# A nanobody against a helix-turn-helix domain

The starting design is a 115-residue nanobody that sits across a helix and the adjoining loop of its target, a helix-turn-helix domain protein from Planctomycetia.

Target sequence: MQNQARSNVLLVNAREAATMLAVSPRKLWAMTFEETPSLPYVRCGRLVRYSPNDLRRWIDVQRKGGDNDE

Starting design: QVQLQESGGGLVQPGGSLRLSCAASGSFSKDMPMGWYRQPPGKQREWVATIPDPDDMRYADSVKGRFAISRDNAKNTVYLQMNDLKPEDTAVYYCNARRGFSNSWGQGTQVTVSS

Backbone model:
């Protein structure tokens, strides 16, 4: 049974999020605070956290020029 | 929906200062990250500064030490204090607020730095 269950994980830290998106930590911070459309995050006090569902949706937001409806 | 209105742009000499303001209205929340971007003539819009919280400010390298972003949550307003202005700072400056995957933008205010 090959399956990494992320079902119990509600939030991941910036290092984990960067790894999941195959980007550097610096790029992840740029995606969060510099670039638009921005990557949403959750602030837990001073900590910055990310929703895995938002990371997946981020990929969809980055996909430009999708198929046209004919 | 969040509405943003910039003000404070103008013509200024090199070395001068300007203070930009961005008033937020509508469904604005003090927890929304806000920032400033600029579009120089003939170039793409570029990031200037972001203030996710009143005590967390981030700046592009080109403006560090010269610009200061701040927010007044009682007035739903974000400021950009621009000091030691240079000709390369000439641009339309845009205020931005974020909620989820949505970005709200103001109309922009022109800043021109010229002799």
């Amino acid at each position: 049974m090959q399956n990494q269950a992320r079902s119990n994980v509600l939030l991941v830290n910036a290092r984990e999020a960067a790894t999941m998106l195959a980007v550097s930590p610096r790029k992840l911070w740029a995606m969060t605070f510099e670039e638009t459309p921005s990557l949403p995050y959750v602030r837990c006090g001073r900590l910055v956290r990310y929703s895995p569902n938002d990371l997946r949706r981020w990929i969809d937001v980055q996909r430009k020029g999708g198929d046209n409806d004919e | 929906q969040v509405q943003l209105q910039e003000s404070g742009g103008g013509l200024v000499q090199p070395g001068g200062s300007l203070r930009l303001s961005c008033a937020a209205s509508g469904s604005f929340s003090k927890d929304m990250p806000m920032g400033w971007y600029r579009q120089p003539p003939g170039k793409q819009r570029e990031w200037v500064a972001t203030i996710p919280d009143p005590d967390d400010m981030r700046y592009a390298d080109s403006v560090k030490g010269r610009f200061a972003i701040s927010r007044d949550n009682a007035k739903n307003t974000v400021y950009l204090q621009m000091n030691d202005l240079k000709p390369e700072d000439t641009a339309v400056y845009y205020c931005n607020a974020r909620r989820g995957f949505s970005n709200s933008w103001g109309q922009g205010t022109q800043v021109t730095v010229s002799s």

The binder's CDR2 loop covers target Phe33 and forms salt bridges to target Arg43, while Pro33 in CDR1 rests on target Tyr41. In CDR3, Arg98 hydrogen-bonds to the target backbone and Phe101 lies against a patch around target Pro40. Framework residues meet target Glu34 and Thr36.

All structures and outcomes here are predictions from a structural model, and none has been checked by experiment. Numbering runs sequentially along each chain, with no antibody scheme, and residues belong to the binder unless marked as the target's. Each round is made from, and compared with, the template, meaning the best design so far.

## CDR2 and the flanks of CDR3

Round 1. What happens with tyrosine in place of both Pro52 and Asp56?

Result: Predicted affinity is lower, and the starting design remains the template. There, Pro52 touches target Phe33 and Asp56 pairs with target Arg43. The variant cannot be placed reliably, but tyrosine cannot make that salt bridge, and two large rings may crowd the loop.

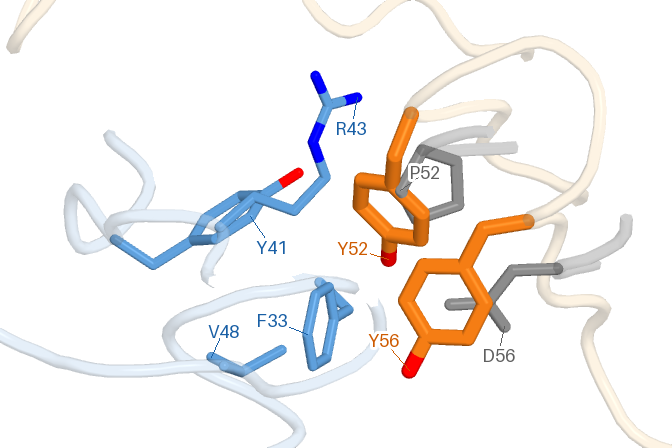
Tyrosine in place of Pro52 and Asp56 near target Phe33 and Arg43, with old side chains gray, new ones orange and target residues blue. Only one of the repeated predictions is pictured each time, with dashes for its possible hydrogen bonds; some don't hold up in repeat predictions, and the text doesn't count them.

Round 2. What about valine in place of Pro52 and leucine in place of Arg99?

Result: The pair lowers predicted affinity and is dropped. Arg99 has no steady contact to lose, while Pro52 lies against target Phe33. With the variant's position uncertain, the contacts offer no explanation.

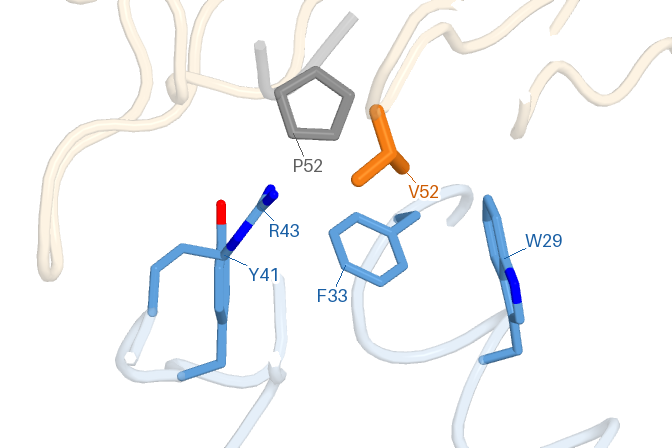
Valine in place of Pro52, near target Trp29 and Phe33.

Round 3. How does the design fare with isoleucine in place of Thr50 and lysine in place of Asn103?

Result: Predicted affinity is much lower, so the template stands. Thr50 hydrogen-bonds to the backbone of target Phe33, and Asn103 touches target Thr36. No dependable pose emerges. Isoleucine lacks threonine's hydroxyl, a plausible cost, though the long, charged lysine may contribute.

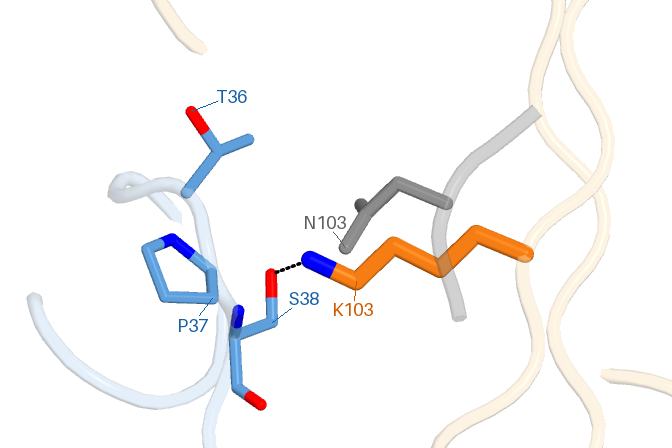
Lysine in place of Asn103, near target Thr36, Pro37 and Ser38.

## The loops around target Tyr41

Round 4. What comes of alanine in place of Pro33 and leucine in place of Arg99?

Result: Predicted affinity is much higher, and this design becomes the template. Where proline leaned on target Tyr41, Ala33 makes a backbone hydrogen bond to it and touches target Phe33. Leu99 settles against target Tyr41. Asp31 gains packing and a backbone hydrogen bond with target Arg43, which loses its salt bridges to Asp53 and Asp56.

Unlike proline, alanine has a backbone NH to donate, and leucine offers an aromatic ring a nonpolar partner. Both may help, although round 2 shows that leucine does not guarantee a gain.

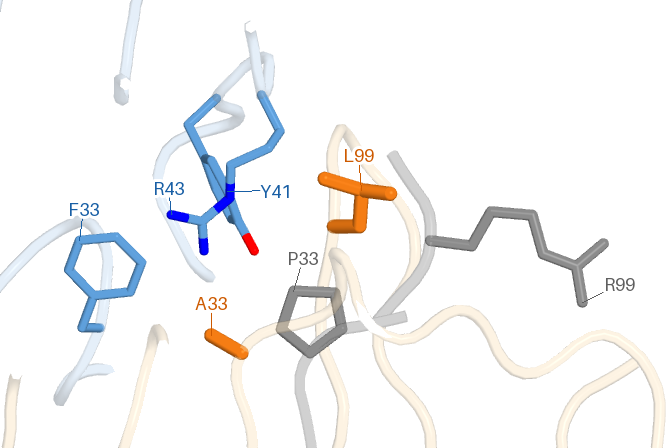
Alanine in place of Pro33 and leucine in place of Arg99, with target Phe33, Tyr41 and Arg43.

Round 5. What follows from valine in place of both Met34 and Pro52?

Result: The design has higher predicted affinity, and both valines join the template. Position 34 has no steady target contact before or after. Val52, like the proline, touches target Trp29 and Phe33 and makes a backbone hydrogen bond to target Arg43, so the contacts leave the gain unexplained. Val52 was also part of round 2's loss, suggesting that its surroundings, or Val34, matter.

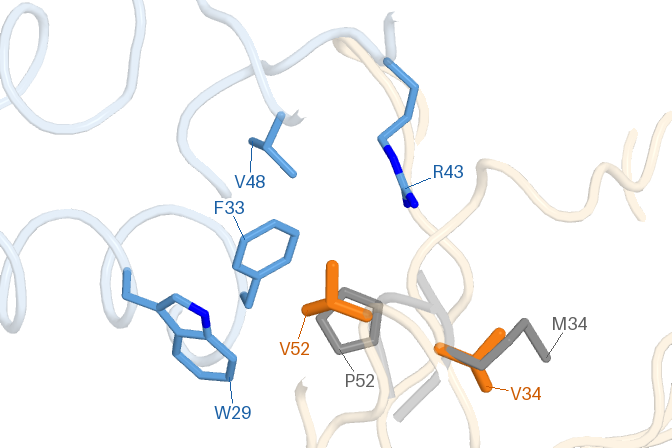
Valine in place of Pro52 and Met34, with target Trp29, Phe33 and Arg43.

Round 6. What happens with glutamate in place of Asp31 and tyrosine in place of Phe101?

Result: Predicted affinity is about the same, and neither is kept. Glu31 preserves the bonds to target Tyr41 and Arg43, which use the binder's backbone. Tyr101 stays on target Pro40 and gains a hydrogen bond to target Asp54 but leaves target Arg57, perhaps an even trade.

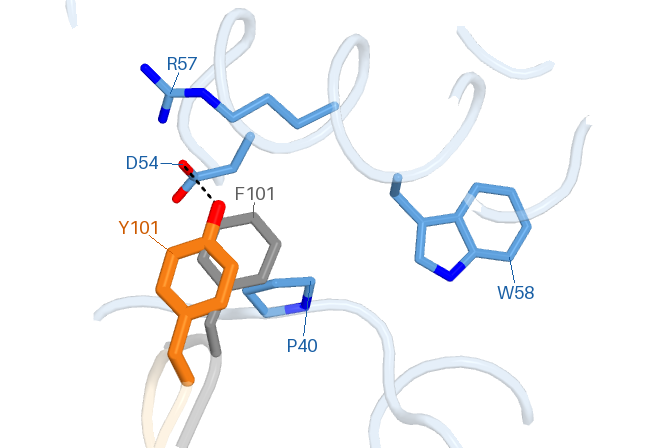
Tyrosine in place of Phe101, with target Pro40, Asp54 and Arg57.

Round 7. What about aspartate in place of Leu99 and tryptophan in place of Gly100?

Result: This gives much lower predicted affinity and is discarded. In the template, Leu99 covers target Tyr41 and Gly100 bonds to it backbone to backbone. The variant's placement is uncertain, but a charge beside the ring and a bulky group at so close an approach could each be disruptive.

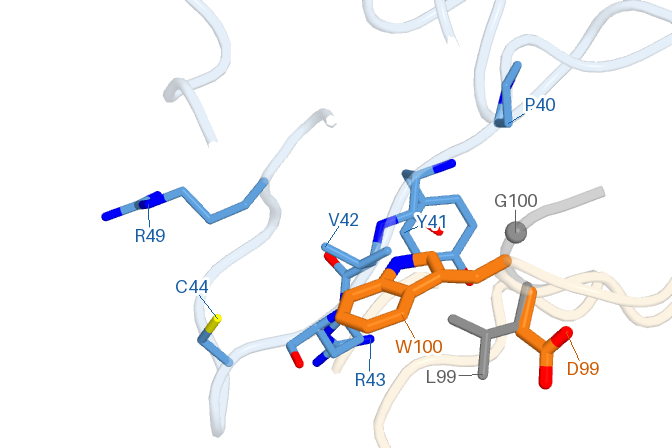
Aspartate in place of Leu99 and tryptophan in place of Gly100, laid onto the template's pose near target Tyr41 and Val42.

Round 8. How does the design respond to glutamate in place of Asp31 and serine in place of Gly100?

Result: Predicted affinity hardly moves, and the template stays. Glu31 again holds its contacts, and Ser100 retains the backbone bond to target Tyr41. Position 100 apparently has room for a small side chain.

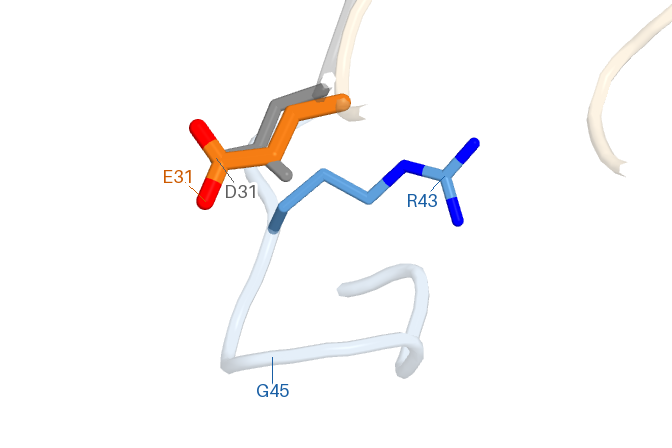
Glutamate in place of Asp31, near target Arg43 and Gly45.

## CDR3 and the surface around target Phe33

Round 9. What comes of lysine in place of Arg98 and alanine in place of Leu99?

Result: Predicted affinity is much lower, and neither is adopted. Arg98 hydrogen-bonds to the backbone of target Thr32 and Glu35. Lysine still lies against target Phe33 and Ser38 but loses those bonds, probably because one amino group cannot bridge sites as arginine's broad guanidinium does. Ala99 also falls short of target Tyr41.

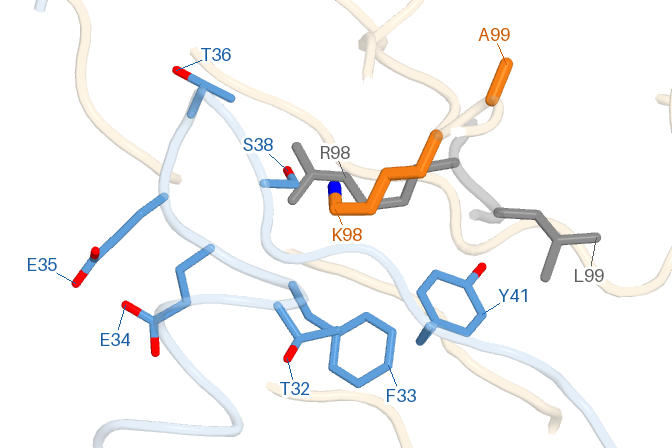
Lysine in place of Arg98 and alanine in place of Leu99, with target Thr32, Glu35 and Tyr41.

Round 10. And lysine in place of Arg98 with tyrosine in place of Phe101?

Result: The template stands, as predicted affinity is lower. Lys98 again misses the backbone of target Thr32 and Glu35, and Asn103 loses a hydrogen bond to target Ser38. Tyr101 makes the same contacts as in the neutral round 6, which points to lysine as the likelier cause.

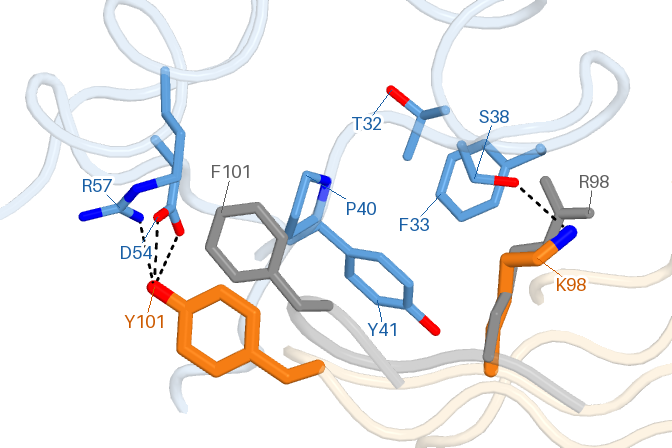
Lysine in place of Arg98 and tyrosine in place of Phe101, with target Thr32, Ser38, Pro40 and Asp54.

Round 11. What happens with isoleucine in place of Thr50 and tryptophan in place of Leu99?

Result: Much lower predicted affinity rules the pair out. Ile50 touches target Phe33 but loses threonine's bond to that residue's backbone and its contact with target Trp29. Trp99, for all its size, only grazes target Tyr41. Asp31 also lets go of target Arg43, suggesting that the disturbance spreads.

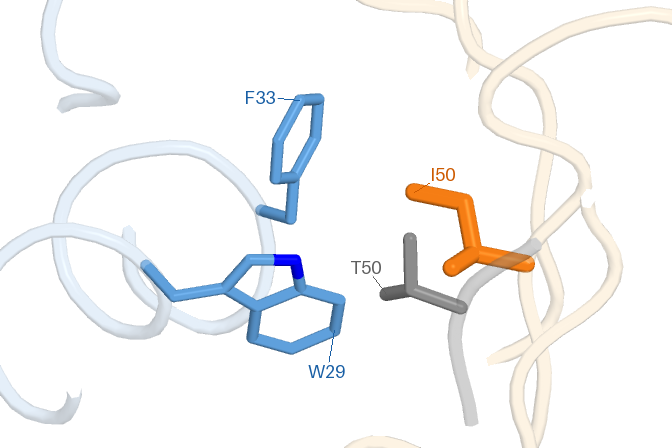
Isoleucine in place of Thr50, with target Trp29 and Phe33.

Round 12. What about valine in place of Ala33 and tyrosine in place of Arg58?

Result: Predicted affinity is far lower, leaving the template unchanged. Ala33 meets target Phe33 and Tyr41, and Arg58 rests on target Trp29. Branched valine may not fit alanine's space, but without a trustworthy pose this is conjecture, and tyrosine could equally be responsible.

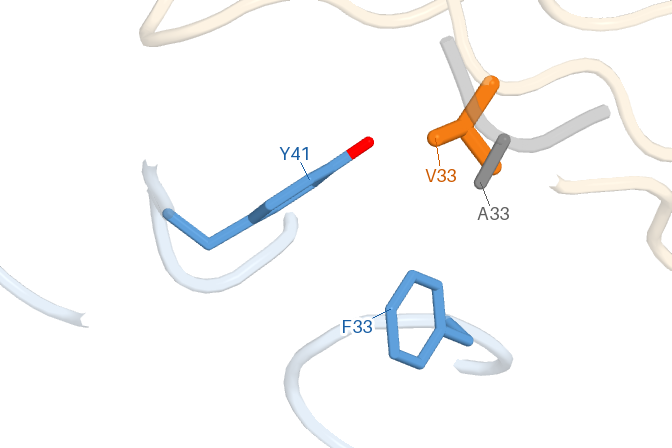
Valine in place of Ala33, with target Phe33 and Tyr41.

Round 13. What follows from glutamate in place of Asp53 and glycine in place of Arg98?

Result: The variant is set aside with much lower predicted affinity. Its binding position is unresolved. Glutamate keeps the charge that pairs Asp53 with target Arg46, whereas glycine removes all of arginine's side-chain bonding and packing, making it the stronger suspect.

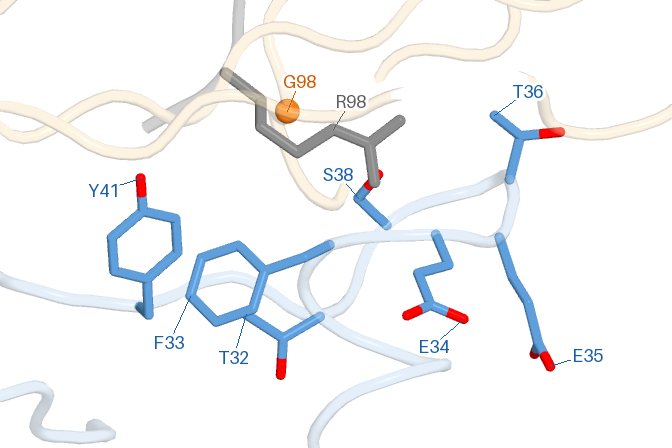
Glycine in place of Arg98, with target Thr32, Phe33, Glu35 and Ser38.

Round 14. How does the design fare with lysine in place of Arg98 and serine in place of Phe101?

Result: Predicted affinity is much lower, and both are dropped. Lysine again lacks the bonds to target Thr32 and Glu35, while the small Ser101 reaches target Pro40 but not target Asp54 or Arg57. Asp31, Leu99 and Gly100 all lose their hold on target Tyr41, as though weakening two anchors loosens their neighbours.

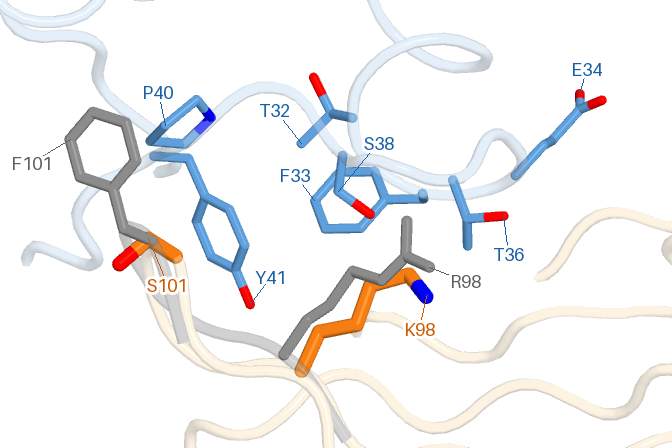
Lysine in place of Arg98 and serine in place of Phe101, with target Phe33, Pro40 and Tyr41.

Round 15. What does phenylalanine do in place of both Arg98 and Leu99?

Result: It makes predicted affinity much lower, so the template is retained. Both rings touch target Tyr41, but the bonds to target Thr32 and Glu35 vanish, as does Gly100's backbone bond. Aromatic packing seems a poor substitute for these polar links.

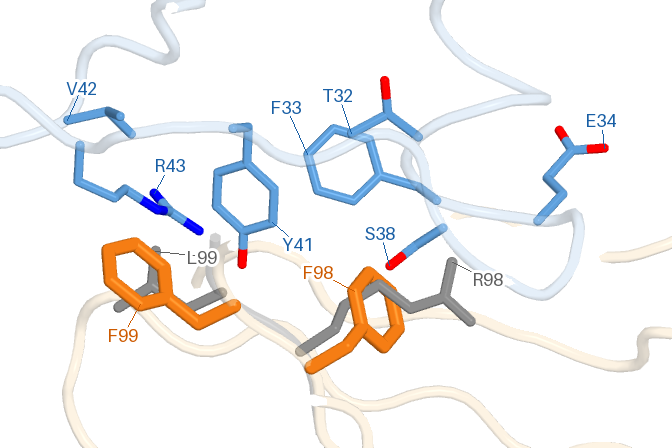
Phenylalanine in place of Arg98 and Leu99, with target Thr32, Ser38 and Tyr41.

## The CDR2 side near target Trp29

Round 16. What happens with phenylalanine in place of Met32 and asparagine in place of Asp56?

Result: Predicted affinity is higher, and both replacements enter the template. Phe32, like methionine, only brushes target Tyr41. Asn56 keeps the hydrogen bond to target Trp29, so that bond needs no negative charge. Arg58 gains contact with target Arg26, while positions 52 and 56 stop packing against target Trp29 and Val52 loses its backbone bond to target Arg43. These mixed changes do not clearly explain the gain.

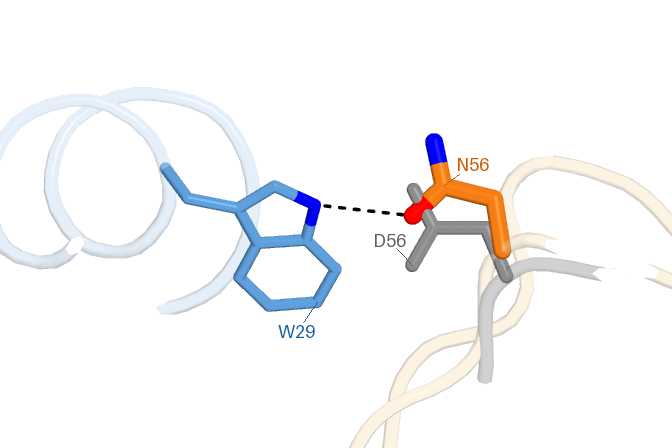
Asparagine in place of Asp56, with target Trp29.

Round 17. What about glutamate in place of Thr50 and isoleucine in place of Arg58?

Result: The pair yields much lower predicted affinity and is not kept. Isoleucine removes a positive charge near target Arg26, which might seem helpful, but Arg58 also lies against that residue and target Trp29. Glutamate puts a charge where Thr50 nestles against two target rings. Either could hurt, and the model finds no convincing pose.

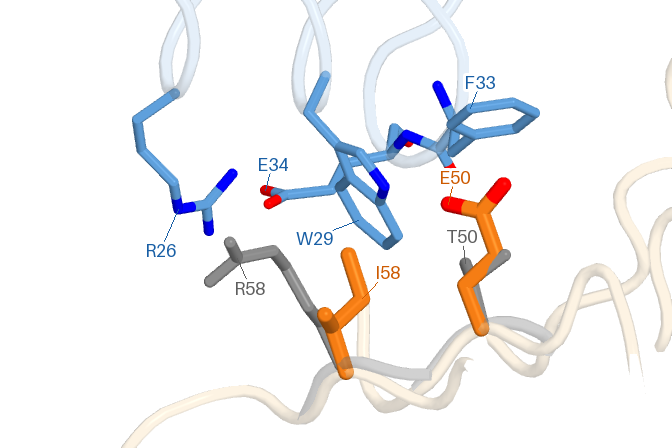
Glutamate in place of Thr50 and isoleucine in place of Arg58, laid onto the template's pose near target Arg26, Trp29 and Phe33.

Round 18. What comes of isoleucine in place of Arg58 and tyrosine in place of Arg98?

Result: Predicted affinity is far lower, and the template holds. The variant has no reliable placement. Tyrosine is unlikely to reproduce arginine's bonds to target Thr32 and Glu35, though Ile58, shared with round 17, may add to the loss.

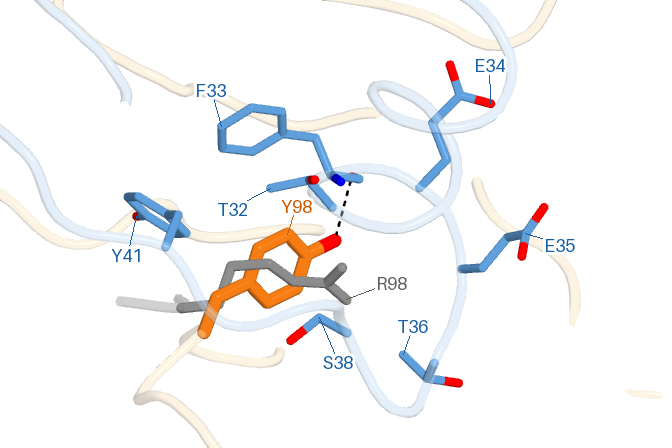
Tyrosine in place of Arg98, with target Thr32, Phe33, Glu35 and Ser38.

Round 19. What follows from isoleucine in place of Val52 and methionine in place of Leu99?

Result: Conservative as they look, they give much lower predicted affinity and are rejected. Ile52 adds contact with target Trp29, but Thr50 loses its packing against target Trp29 and Phe33, and Asn56 loses its hydrogen bond. Met99 scarcely reaches target Tyr41. The larger isoleucine may displace its neighbours, and flexible methionine may cover the ring less well.

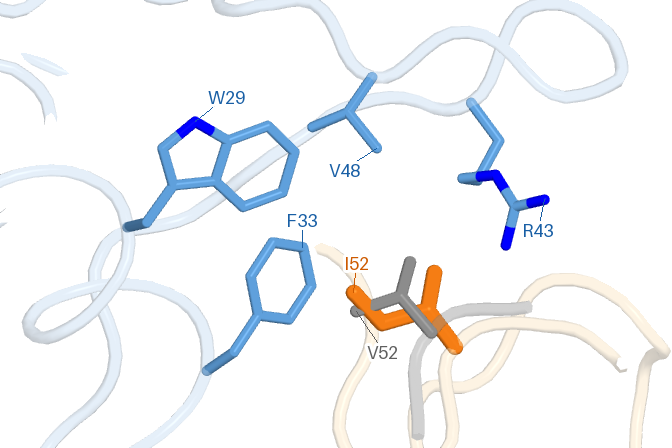
Isoleucine in place of Val52, with target Trp29 and Phe33.

## The whole interface

The best design is the template from round 16, with a confidently modelled interface and much higher predicted affinity than the start. It carries Phe32, Ala33, Val34, Val52, Asn56 and Leu99.

Final design: QVQLQESGGGLVQPGGSLRLSCAASGSFSKDFAVGWYRQPPGKQREWVATIVDPDNMRYADSVKGRFAISRDNAKNTVYLQMNDLKPEDTAVYYCNARLGFSNSWGQGTQVTVSS

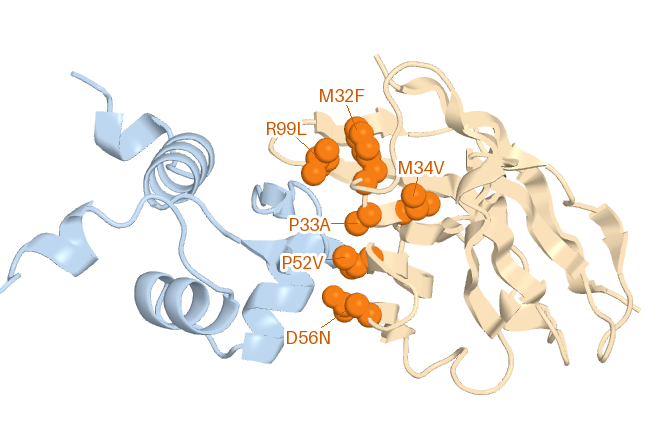
The final complex, with the target pale blue, the binder pale orange and side chains that differ from the start as orange spheres.

What does this target want from a binder?

The predictions favor close packing against target Trp29, Phe33 and Tyr41, secured by hydrogen bonds that often involve the backbone. Arginine at 98 has the strongest support: it bonds to target Thr32 and Glu35, and every variant without it fares worse. Around target Tyr41, the preferred set is a small alanine at 33, leucine at 99, and glycine or serine at 100, with either aspartate or glutamate at 31. Position 101 suits an aromatic ring against target Pro40. Near target Trp29 and Phe33, the predictions favor threonine's hydroxyl at 50, a compact valine at 52, a hydrogen-bonding asparagine at 56 and arginine at 58.

Because the replacements come in pairs, these individual preferences are inferences. With that caution, the predictions argue against treating lysine as a stand-in for Arg98, adding bulk beyond the favored residues at 33, 52 or 100, shrinking 101 to serine, and exchanging Thr50 or Leu99, even for a side chain that looks similar.